# A nanobody against a clostridial chorismate mutase

A glutamate is the landmark of this site on chorismate mutase from Clostridia. It sits in a helix beside a hydrophobic patch, and both CDR1 and CDR2 of the starting nanobody reach for it. All structures here are models, and every binding effect is predicted from them rather than measured.

Target: MRGIRGAISVEKNTRTAILENTSLLLKEMIANNKLSENDIISIFFTATDDLDEVYPAVAARQLGFADIPLLCYQEMKVKDSLEKCIRVLMFVDFDCALQEVKHVYLKKAKKLRPDLLNQENRLDKER

Starting nanobody: EVQLVESGGGVVQPGGSLRLSCVASRINVSDHSMAWYRQTPGNQRDWLATIWRSGLQIYADSVKGRFTVSRDNAKNTVYLQMNSLRPEDTALYYCRDRNEGYWGQGTLVTVSS

Predicted starting complex, target first:
Amino acid sequence: MRGIRGAISVEKNTRTAILENTSLLLKEMIANNKLSENDIISIFFTATDDLDEVYPAVAARQLGFADIPLLCYQEMKVKDSLEKCIRVLMFVDFDCALQEVKHVYLKKAKKLRPDLLNQENRLDKER
Amino acid sequence: EVQLVESGGGVVQPGGSLRLSCVASRINVSDHSMAWYRQTPGNQRDWLATIWRSGLQIYADSVKGRFTVSRDNAKNTVYLQMNSLRPEDTALYYCRDRNEGYWGQGTLVTVSS
Repeated sequence: MRGIRGAISVEKNTRTAILENTSLLLKEMIANNKLSENDIISIFFTATDDLDEVYPAVAARQLGFADIPLLCYQEMKVKDSLEKCIRVLMFVDFDCALQEVKHVYLKKAKKLRPDLLNQENRLDKER
Repeated sequence: EVQLVESGGGVVQPGGSLRLSCVASRINVSDHSMAWYRQTPGNQRDWLATIWRSGLQIYADSVKGRFTVSRDNAKNTVYLQMNSLRPEDTALYYCRDRNEGYWGQGTLVTVSS
């Protein structure tokens, strides 16, 4: 079992902006890791307290994650931390001995992990 | 046993289009995640697109905006619509059942003038 991390910033606290950015983040995490739905065990979301118009997990339901457990949390408040940020922790169960997981940081959230190493390694495409 | 049979490959000019088909037997394509890959000589198979059981479509960056995966449940068939084809799209194209791990035989696409 492996954990895939992701984060994205949201420009406005609106239902539309939260759902569009969460959907974008989820799609990138899935594509970069070549996931099918049966690879995913669960998805956990956090949102900063300035994003309160909708649960990010609604975007996952709309994408068709009907059988995947989803849970949303409020991100711990830390001074001077990134505002309007959605984070994702995705637990997956596939043969990860054959590939590295690729973490995904988008928009302003790229500032959170400028030091990510080796996640840019080419994923095995299938033999 | 599951069988996947790709067809629709051929020779096409740059900028052209092709539609590949993958007909399945012994599974319902509506119940599985189905994917397309391609392979050039001497290289590993490259993932291109997946259609989830739910209908969610996910694409590799190299084909996003040009290729579309779809399915027709009544025909038990998965499609890959390929538009704006480039010489680097020349490859053997495979359909895969992501739930059971089965592969098709492949269909050859050649993009050249």

Numbering runs sequentially along each chain, not by an antibody scheme. The glutamate is target Glu37, which hydrogen-bonds to binder Ser33 and, like target Asp67, forms a salt bridge with binder Arg53. Binder Trp52 lies against target Ile30, Ser36, Glu37, Ile40 and Phe65, while binder Arg98 pairs with target Asp39. Every substitution is in the binder and is made on the running best, initially this design.

## 1. Leu56Phe/Ile58Val/Glu100Arg

In CDR2, Leu56 grazes target Lys27, Ile30, Leu63 and Phe65, and Ile58 rests on target Ile30 and Ala31. Glu100, in CDR3, has no stable partner. Compared with the running best, this mutant produces tighter predicted binding, and all three substitutions carry forward.

Phe56 now sits firmly against the residues leucine only grazed, Val58 keeps the isoleucine's contacts, and Arg100 is unengaged. Ser33 loses its hydrogen bond to target Glu37. The larger ring probably covers the hydrophobic patch better, though its contribution is not isolated.

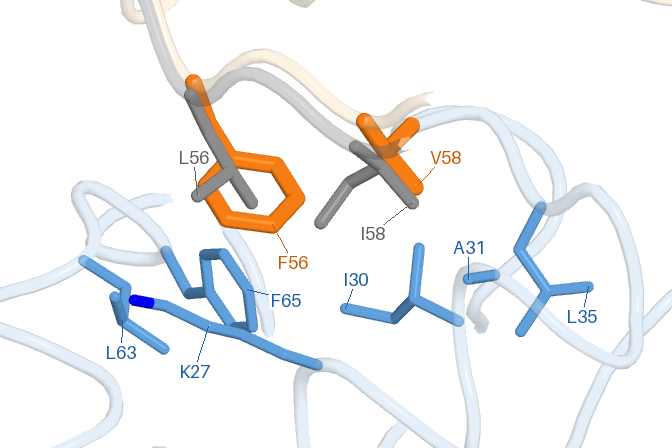
Leu56Phe/Ile58Val, with old side chains in gray, new ones in orange, and target residues including Lys27, Ile30, Leu63 and Phe65 in blue. Throughout, dashed lines are the polar contacts of just the one model drawn; some don't hold up in repeat predictions, and the text doesn't count them.

## 2. Trp52Val/Phe56His/Asn99Leu

Trp52, which now also reaches target Ile68, hydrogen-bonds to the target's Leu35 backbone. Phe56 covers the adjoining patch, and Asn99 brushes target Asn38. Modelled engagement is greatly reduced relative to the running best.

The nanobody can no longer be placed reliably. Valine lacks the indole's broad face and hydrogen-bond donor, and histidine is more polar than phenylalanine, so either could undermine the hydrophobic centre.

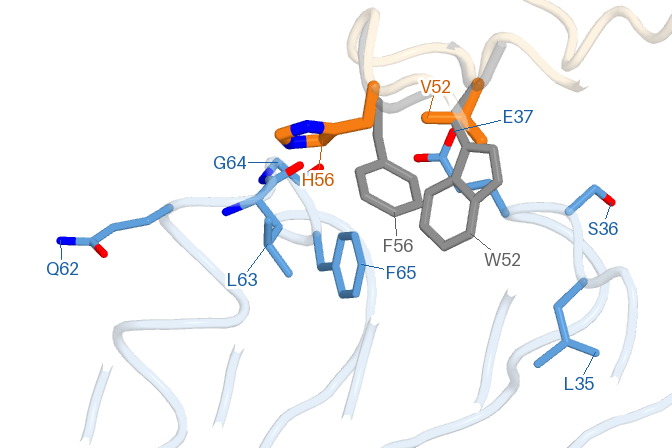
Trp52Val/Phe56His superimposed on the earlier pose, near target Leu35, Ser36, Glu37 and Phe65.

## 3. Phe56Tyr/Val58Ala/Asn99Tyr

Phe56 and Val58 both lean on target Ile30, while Asn99 just reaches target Asn38. This combination is expected to worsen binding sharply and is dropped.

Tyr56 retains the ring's contacts and Tyr99 remains marginal, but Ala58 leaves target Ala31 and scarcely meets Ile30. Lost packing is a likely cause, although the hydroxyl of Tyr56 may also be costly in nonpolar surroundings.

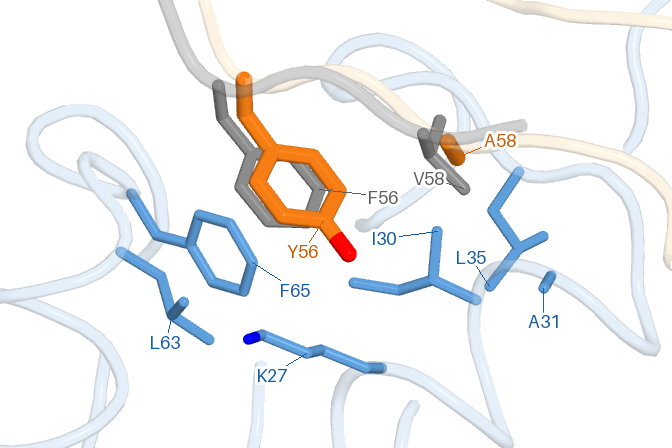
Phe56Tyr/Val58Ala with target Lys27, Ile30, Ala31, Leu63 and Phe65.

## 4. Val29Ile/Thr50Val

Val29, in CDR1, makes no lasting contact, and Thr50, in CDR2, skims target Ser36. Set against the running best, the mutant's computed binding is judged better, so both substitutions stay.

Val50 lightly meets target Leu35 as well as Ser36, and Ile29 remains unengaged. Elsewhere, Val58 gains packing against target Lys27, and Arg98 a hydrogen bond to target Ser36. Exchanging a hydroxyl for a methyl may help the surfaces settle together, but an indirect effect of Ile29 is also possible.

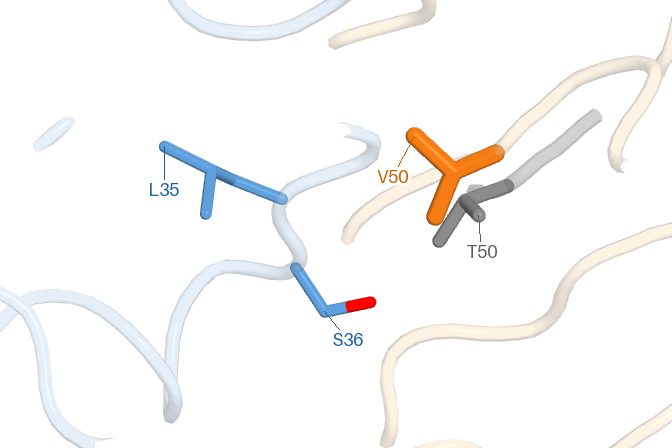
Thr50Val beside target Leu35 and Ser36.

## 5. His32Arg/Arg98Asp/Asn99Ser

Arg98 bridges to target Asp39 and hydrogen-bonds with Lys34, Ser36 and Asn38. Binder His32 has no regular partner, and Asn99 grazes target Asn38. Predicted binding moves steeply downward, and the running best stands.

Asp98 merely rests on target Ser36, while Arg32 and Ser99 add nothing. The likely trouble is that target Asp39 loses its positive partner and nothing replaces it, although the other substitutions may contribute.

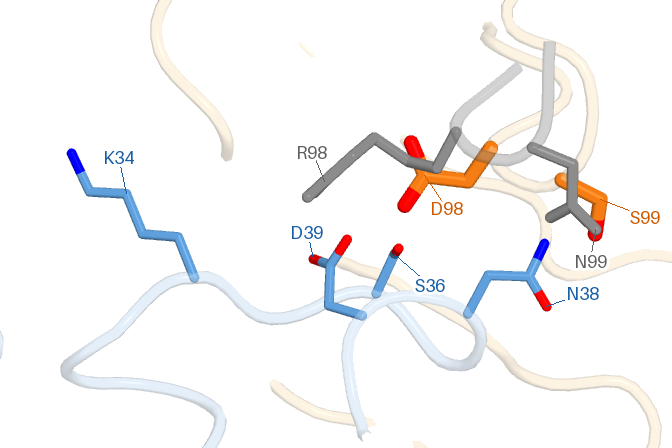
Arg98Asp/Asn99Ser with target Lys34, Ser36, Asn38 and Asp39.

## 6. Ser33Gly/Val58Asp

Ser33 now lies against target Ser36 and hydrogen-bonds to the Glu37 backbone. Binder Val58 covers target Lys27, Ile30 and Ala31. In this binder, the pair severely reduces predicted binding and is discarded.

No dependable binding mode emerges. Glycine removes the serine hydroxyl, and aspartate would press a charge onto a largely nonpolar helix face, both plausible penalties.

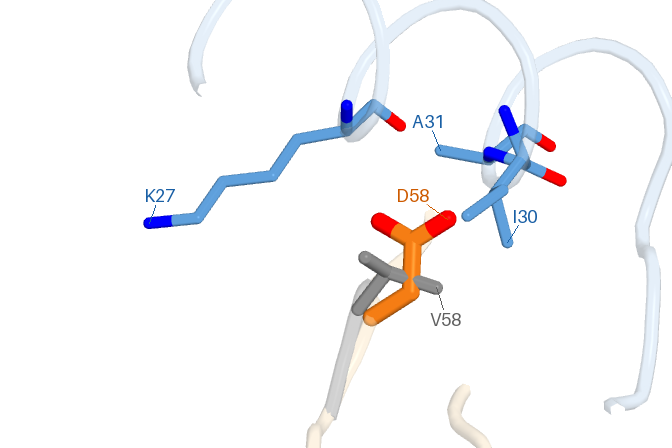
Val58Asp overlaid on the earlier pose, with target Lys27, Ile30 and Ala31.

## 7. Asn28Ile/Gln57Ser/Arg98Asp/Gly101Ser

Of these four residues, only Arg98 consistently engages the target, through its polar network from Lys34 to Asp39. The substitutions together produce tighter modelled binding than the running best, and all are kept.

Asp98 packs against and hydrogen-bonds to target Asn38, and binder Arg100 takes over the salt bridge to target Asp39. That handover, absent in mutant 5, may explain why the same Arg98Asp fares so differently. Ile28, Ser57 and Ser101 make no stable contacts, though they could influence loop shape.

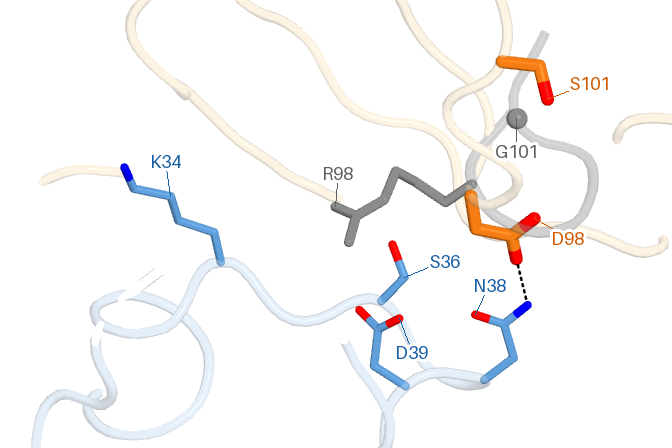
Arg98Asp/Gly101Ser with target Lys34, Ser36, Asn38 and Asp39.

## 8. Arg53His/Ser54Arg/Phe56Tyr/Arg100Gln

Arg53 pairs with target Glu37 and Asp67, and Arg100 with target Asp39. Ser54 hydrogen-bonds to the target's Gly64 backbone, and Phe56 occupies the hydrophobic patch. The computed effect is much weaker engagement than the running best achieves.

The complex has no well-defined arrangement. Replacing both arginines with largely neutral residues probably leaves the target's carboxylates unpaired, though positions 54 and 56 may share the blame.

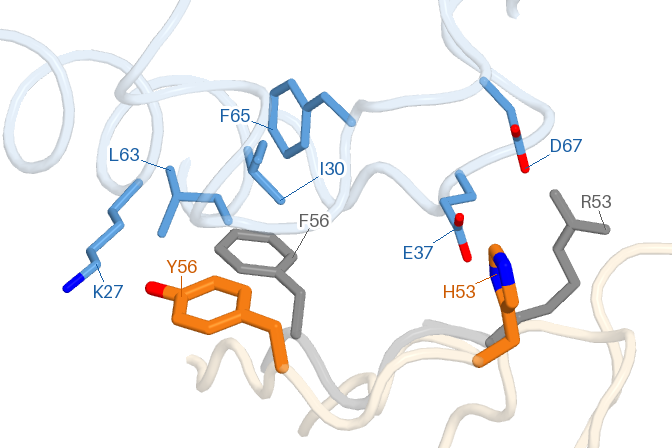
Arg53His/Phe56Tyr with target Ile30, Glu37, Phe65 and Asp67.

## 9. Ser54Pro/Phe56Tyr/Val58Ala/Asp98Asn

Consider changing Ser54 at target Gly64, Phe56 and Val58 around target Ile30, and Asp98 at target Asn38. Together these are predicted to worsen binding greatly, and none is kept.

The placement is too uncertain to read contacts from. Proline removes a hydroxyl and constrains CDR2, while alanine shortens a packing side chain, so several small losses may compound.

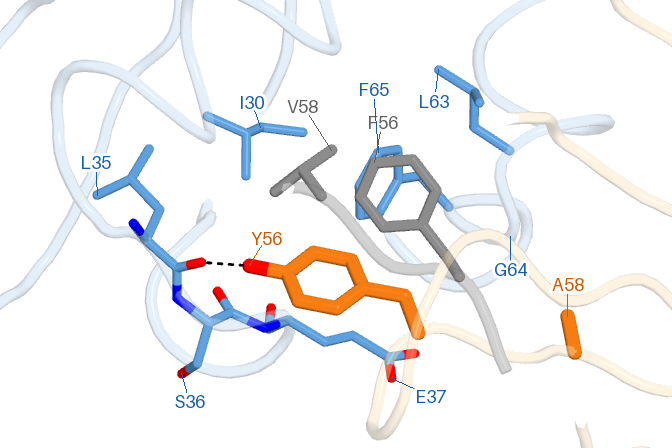
Phe56Tyr/Val58Ala with target Ile30, Leu35, Leu63 and Phe65.

## 10. Trp52Asn/Ser54Asn/Phe56Tyr/Asp98Glu

Trp52 and Phe56 share target Ile30 and Phe65, Ser54 holds target Gly64, and Asp98 holds target Asn38. Weighed against the running best, this mutant's predicted binding is far worse.

Again no trustworthy complex forms in the model. Like valine earlier, asparagine is probably too small to stand in for Trp52, though neither replacement is tested alone.

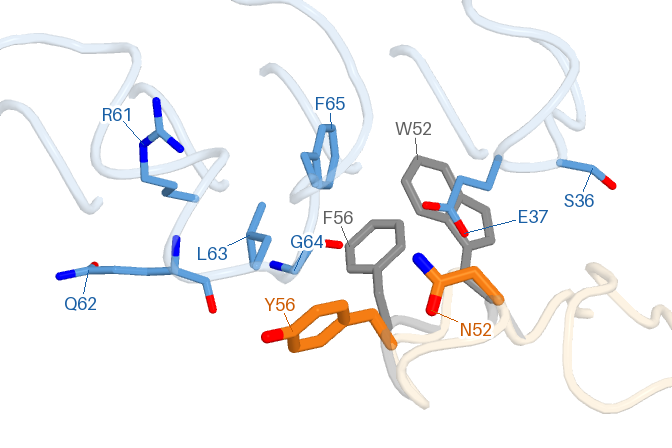
Trp52Asn/Phe56Tyr superimposed on the earlier pose, near target Ser36, Glu37, Leu63 and Phe65.

## 11. Ser54Ala/Arg100Ser

Ser54 supplies the hydrogen bond to target Gly64, and Arg100 the salt bridge to target Asp39. The direction of computed binding is downward, so the running best remains.

Ala54 only brushes target Gly64 and Ser100 loses touch with the target, while Arg53 gains a backbone hydrogen bond to target Glu37. The two lost polar links apparently add strength, yet the nanobody still docks without them.

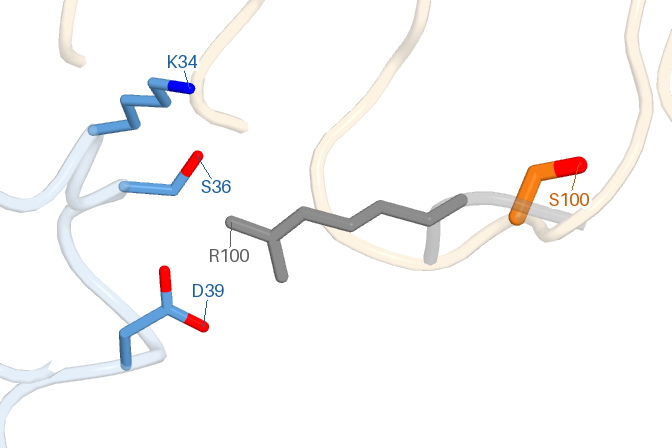
Arg100Ser with target Lys34, Ser36 and Asp39.

## 12. Trp52Phe/Ser54Phe/Val58Tyr/Asp98Trp

Trp52 and Ser54 bond to the target backbone at Leu35 and Gly64, respectively. Val58 sits on the helix bearing target Ile30, and Asp98 meets target Asn38. Here the substitutions strongly reduce expected binding and are set aside.

The model finds no convincing fit. Phenylalanine cannot make either backbone bond, and large rings at the other positions may crowd the interface.

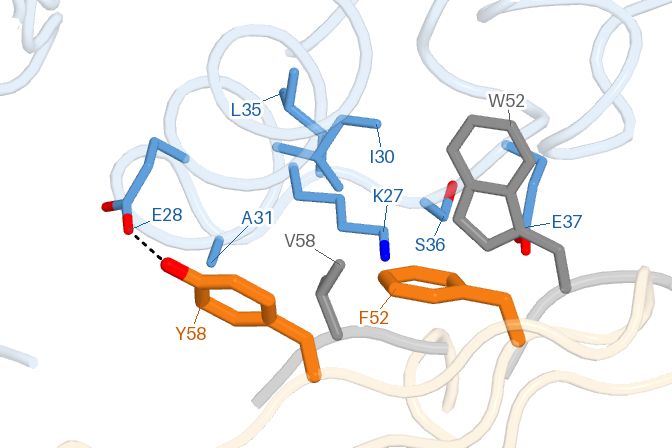
Trp52Phe/Val58Tyr with target Lys27, Ile30, Ala31, Leu35 and Glu37.

## 13. Asp31Tyr/Tyr59Phe/Asn99Ser

Asp31 and Asn99 have no persistent contacts at this stage, and Tyr59 skims target Ala31. The mutant produces about the same predicted binding as the running best and is not adopted.

Tyr31 grazes target Asn38, against which Asp98 stops packing, and Phe59 behaves like the tyrosine. These positions seem too peripheral to matter much.

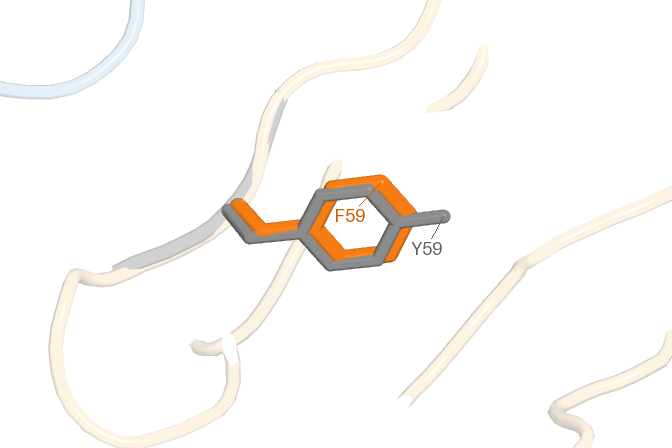
Tyr59Phe, with no target residue near enough to draw.

## 14. Val58Ile/Asp98Glu

Each side chain grows by one carbon, Val58 where it meets target Lys27, Ile30 and Ala31, and Asp98 where it bonds to target Asn38. Modelled engagement falls far below that of the running best.

Ile58 loses target Ile30, and Glu98 only brushes target Ser36 and Asn38. In the framework, Trp47 leaves target Ala31 and Lys64 loses its salt bridge to target Glu28, although binder Asp61 also escapes that like charge. This suggests the whole nanobody shifts. Since Ile58 reaches target Ile30 in the starting design, Glu98 or the combination may be responsible.

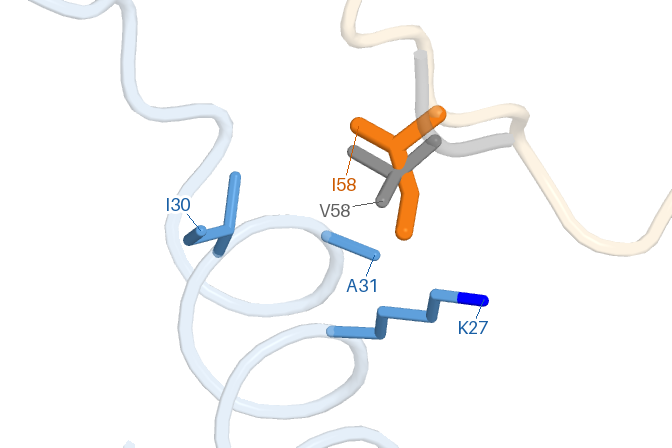
Val58Ile with target Lys27, Ile30 and Ala31.

## 15. Val50Thr/Phe56Leu/Val58Ile/Arg100Glu

All four positions return to their starting residues. Val50 skims target Leu35 and Ser36, Phe56 and Val58 cover the hydrophobic patch, and Arg100 pairs with target Asp39. The reversion is expected to worsen binding greatly and is rejected.

No secure docking is found. Unlike the starting design, this mutant lacks Arg98, so both Asp98 and Glu100 would lie near target Asp39, plausibly adding repulsion to thinner packing.

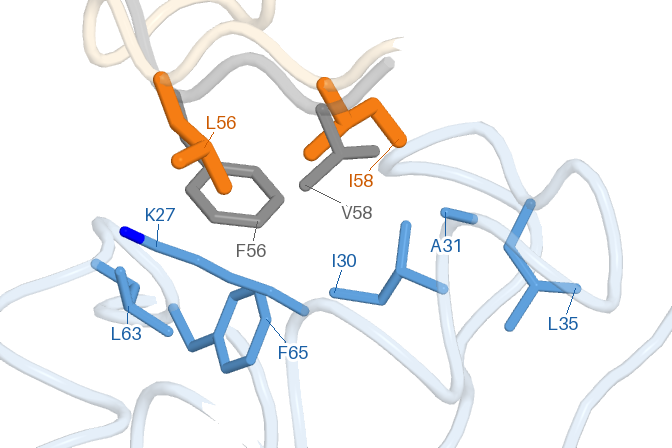
Phe56Leu/Val58Ile with target Lys27, Ile30, Ala31, Leu63 and Phe65.

## 16. Ser33Trp/Ser54Tyr

These serines hydrogen-bond to the target backbone, at Glu37 and Gly64 respectively. Against the running best, the mutant's computed binding is judged much worse.

Its orientation on the target is unresolved. Serines this close to a backbone probably leave little room for aromatic rings.

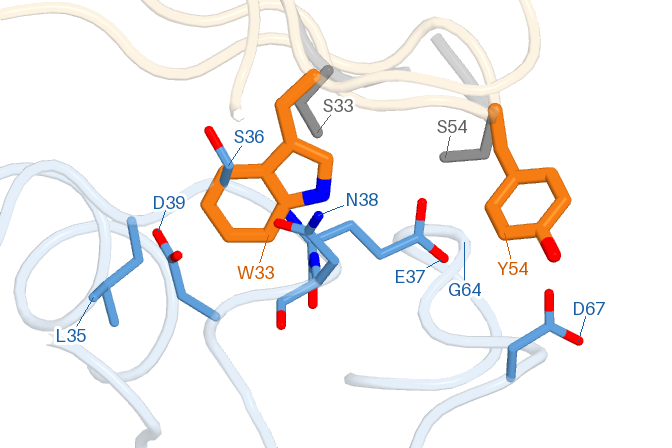
Ser33Trp/Ser54Tyr overlaid on the earlier pose, with target Ser36, Glu37, Gly64 and Asp67.

## 17. Ser30Arg/Asp31Tyr/Tyr59Phe

Ser30 and Asp31, in CDR1, have no stable partners, and Tyr59 just reaches target Ala31. Predicted binding shows essentially no movement, leaving the running best in place.

Arg30 and Tyr31 stay unengaged, and Phe59 keeps the glancing contact. Added positive charge apparently does little without a carboxylate in reach.

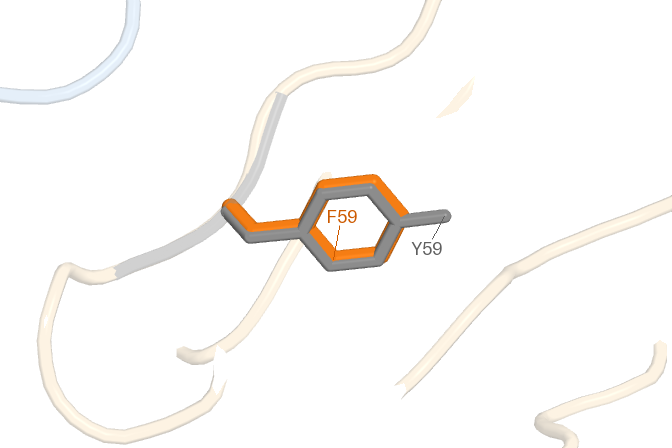
Tyr59Phe, with no target residue within drawing range.

## What this target wants

The best design overall is mutant 7, which accumulates Asn28Ile/Val29Ile/Thr50Val/Leu56Phe/Gln57Ser/Ile58Val/Arg98Asp/Glu100Arg/Gly101Ser. It is predicted to bind far better than the starting nanobody, through a confidently modelled interface.

Final nanobody: EVQLVESGGGVVQPGGSLRLSCVASRIIISDHSMAWYRQTPGNQRDWLAVIWRSGFSVYADSVKGRFTVSRDNAKNTVYLQMNSLRPEDTALYYCRDDNRSYWGQGTLVTVSS

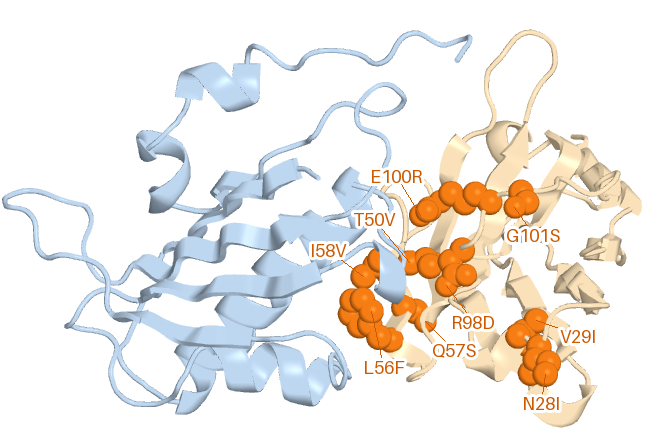
The final complex, with the target in pale blue, the binder in pale orange, and side chains that differ from the start as orange spheres.

The predictions favor a hydrophobic centre built from binder Trp52, Phe56 and Val58 over target Ile30, Ala31, Leu63 and Phe65. That means an indole able to bond to the target's Leu35 backbone, a nonpolar ring, and a compact branched side chain, with Val50 alongside. Small hydroxyl residues at binder positions 33 and 54 suit the close approaches to the target backbone.

Around that centre, the models favor positive partners for the target's acids: binder Arg53 for Glu37 and Asp67, binder Lys64 for Glu28, and a CDR3 arginine for Asp39. Binder Asp98 fits against target Asn38, apparently provided Arg100 supplies that last salt bridge. Framework Trp47 adds packing on target Ala31 and Lys34.

The predictions disfavor combinations that replace Trp52, make the ring at 56 more polar, shrink, charge or enlarge Val58, put bulk at 33 or 54, or leave target Asp39 unpaired. Because every mutant carries several substitutions, each of these preferences remains an inference.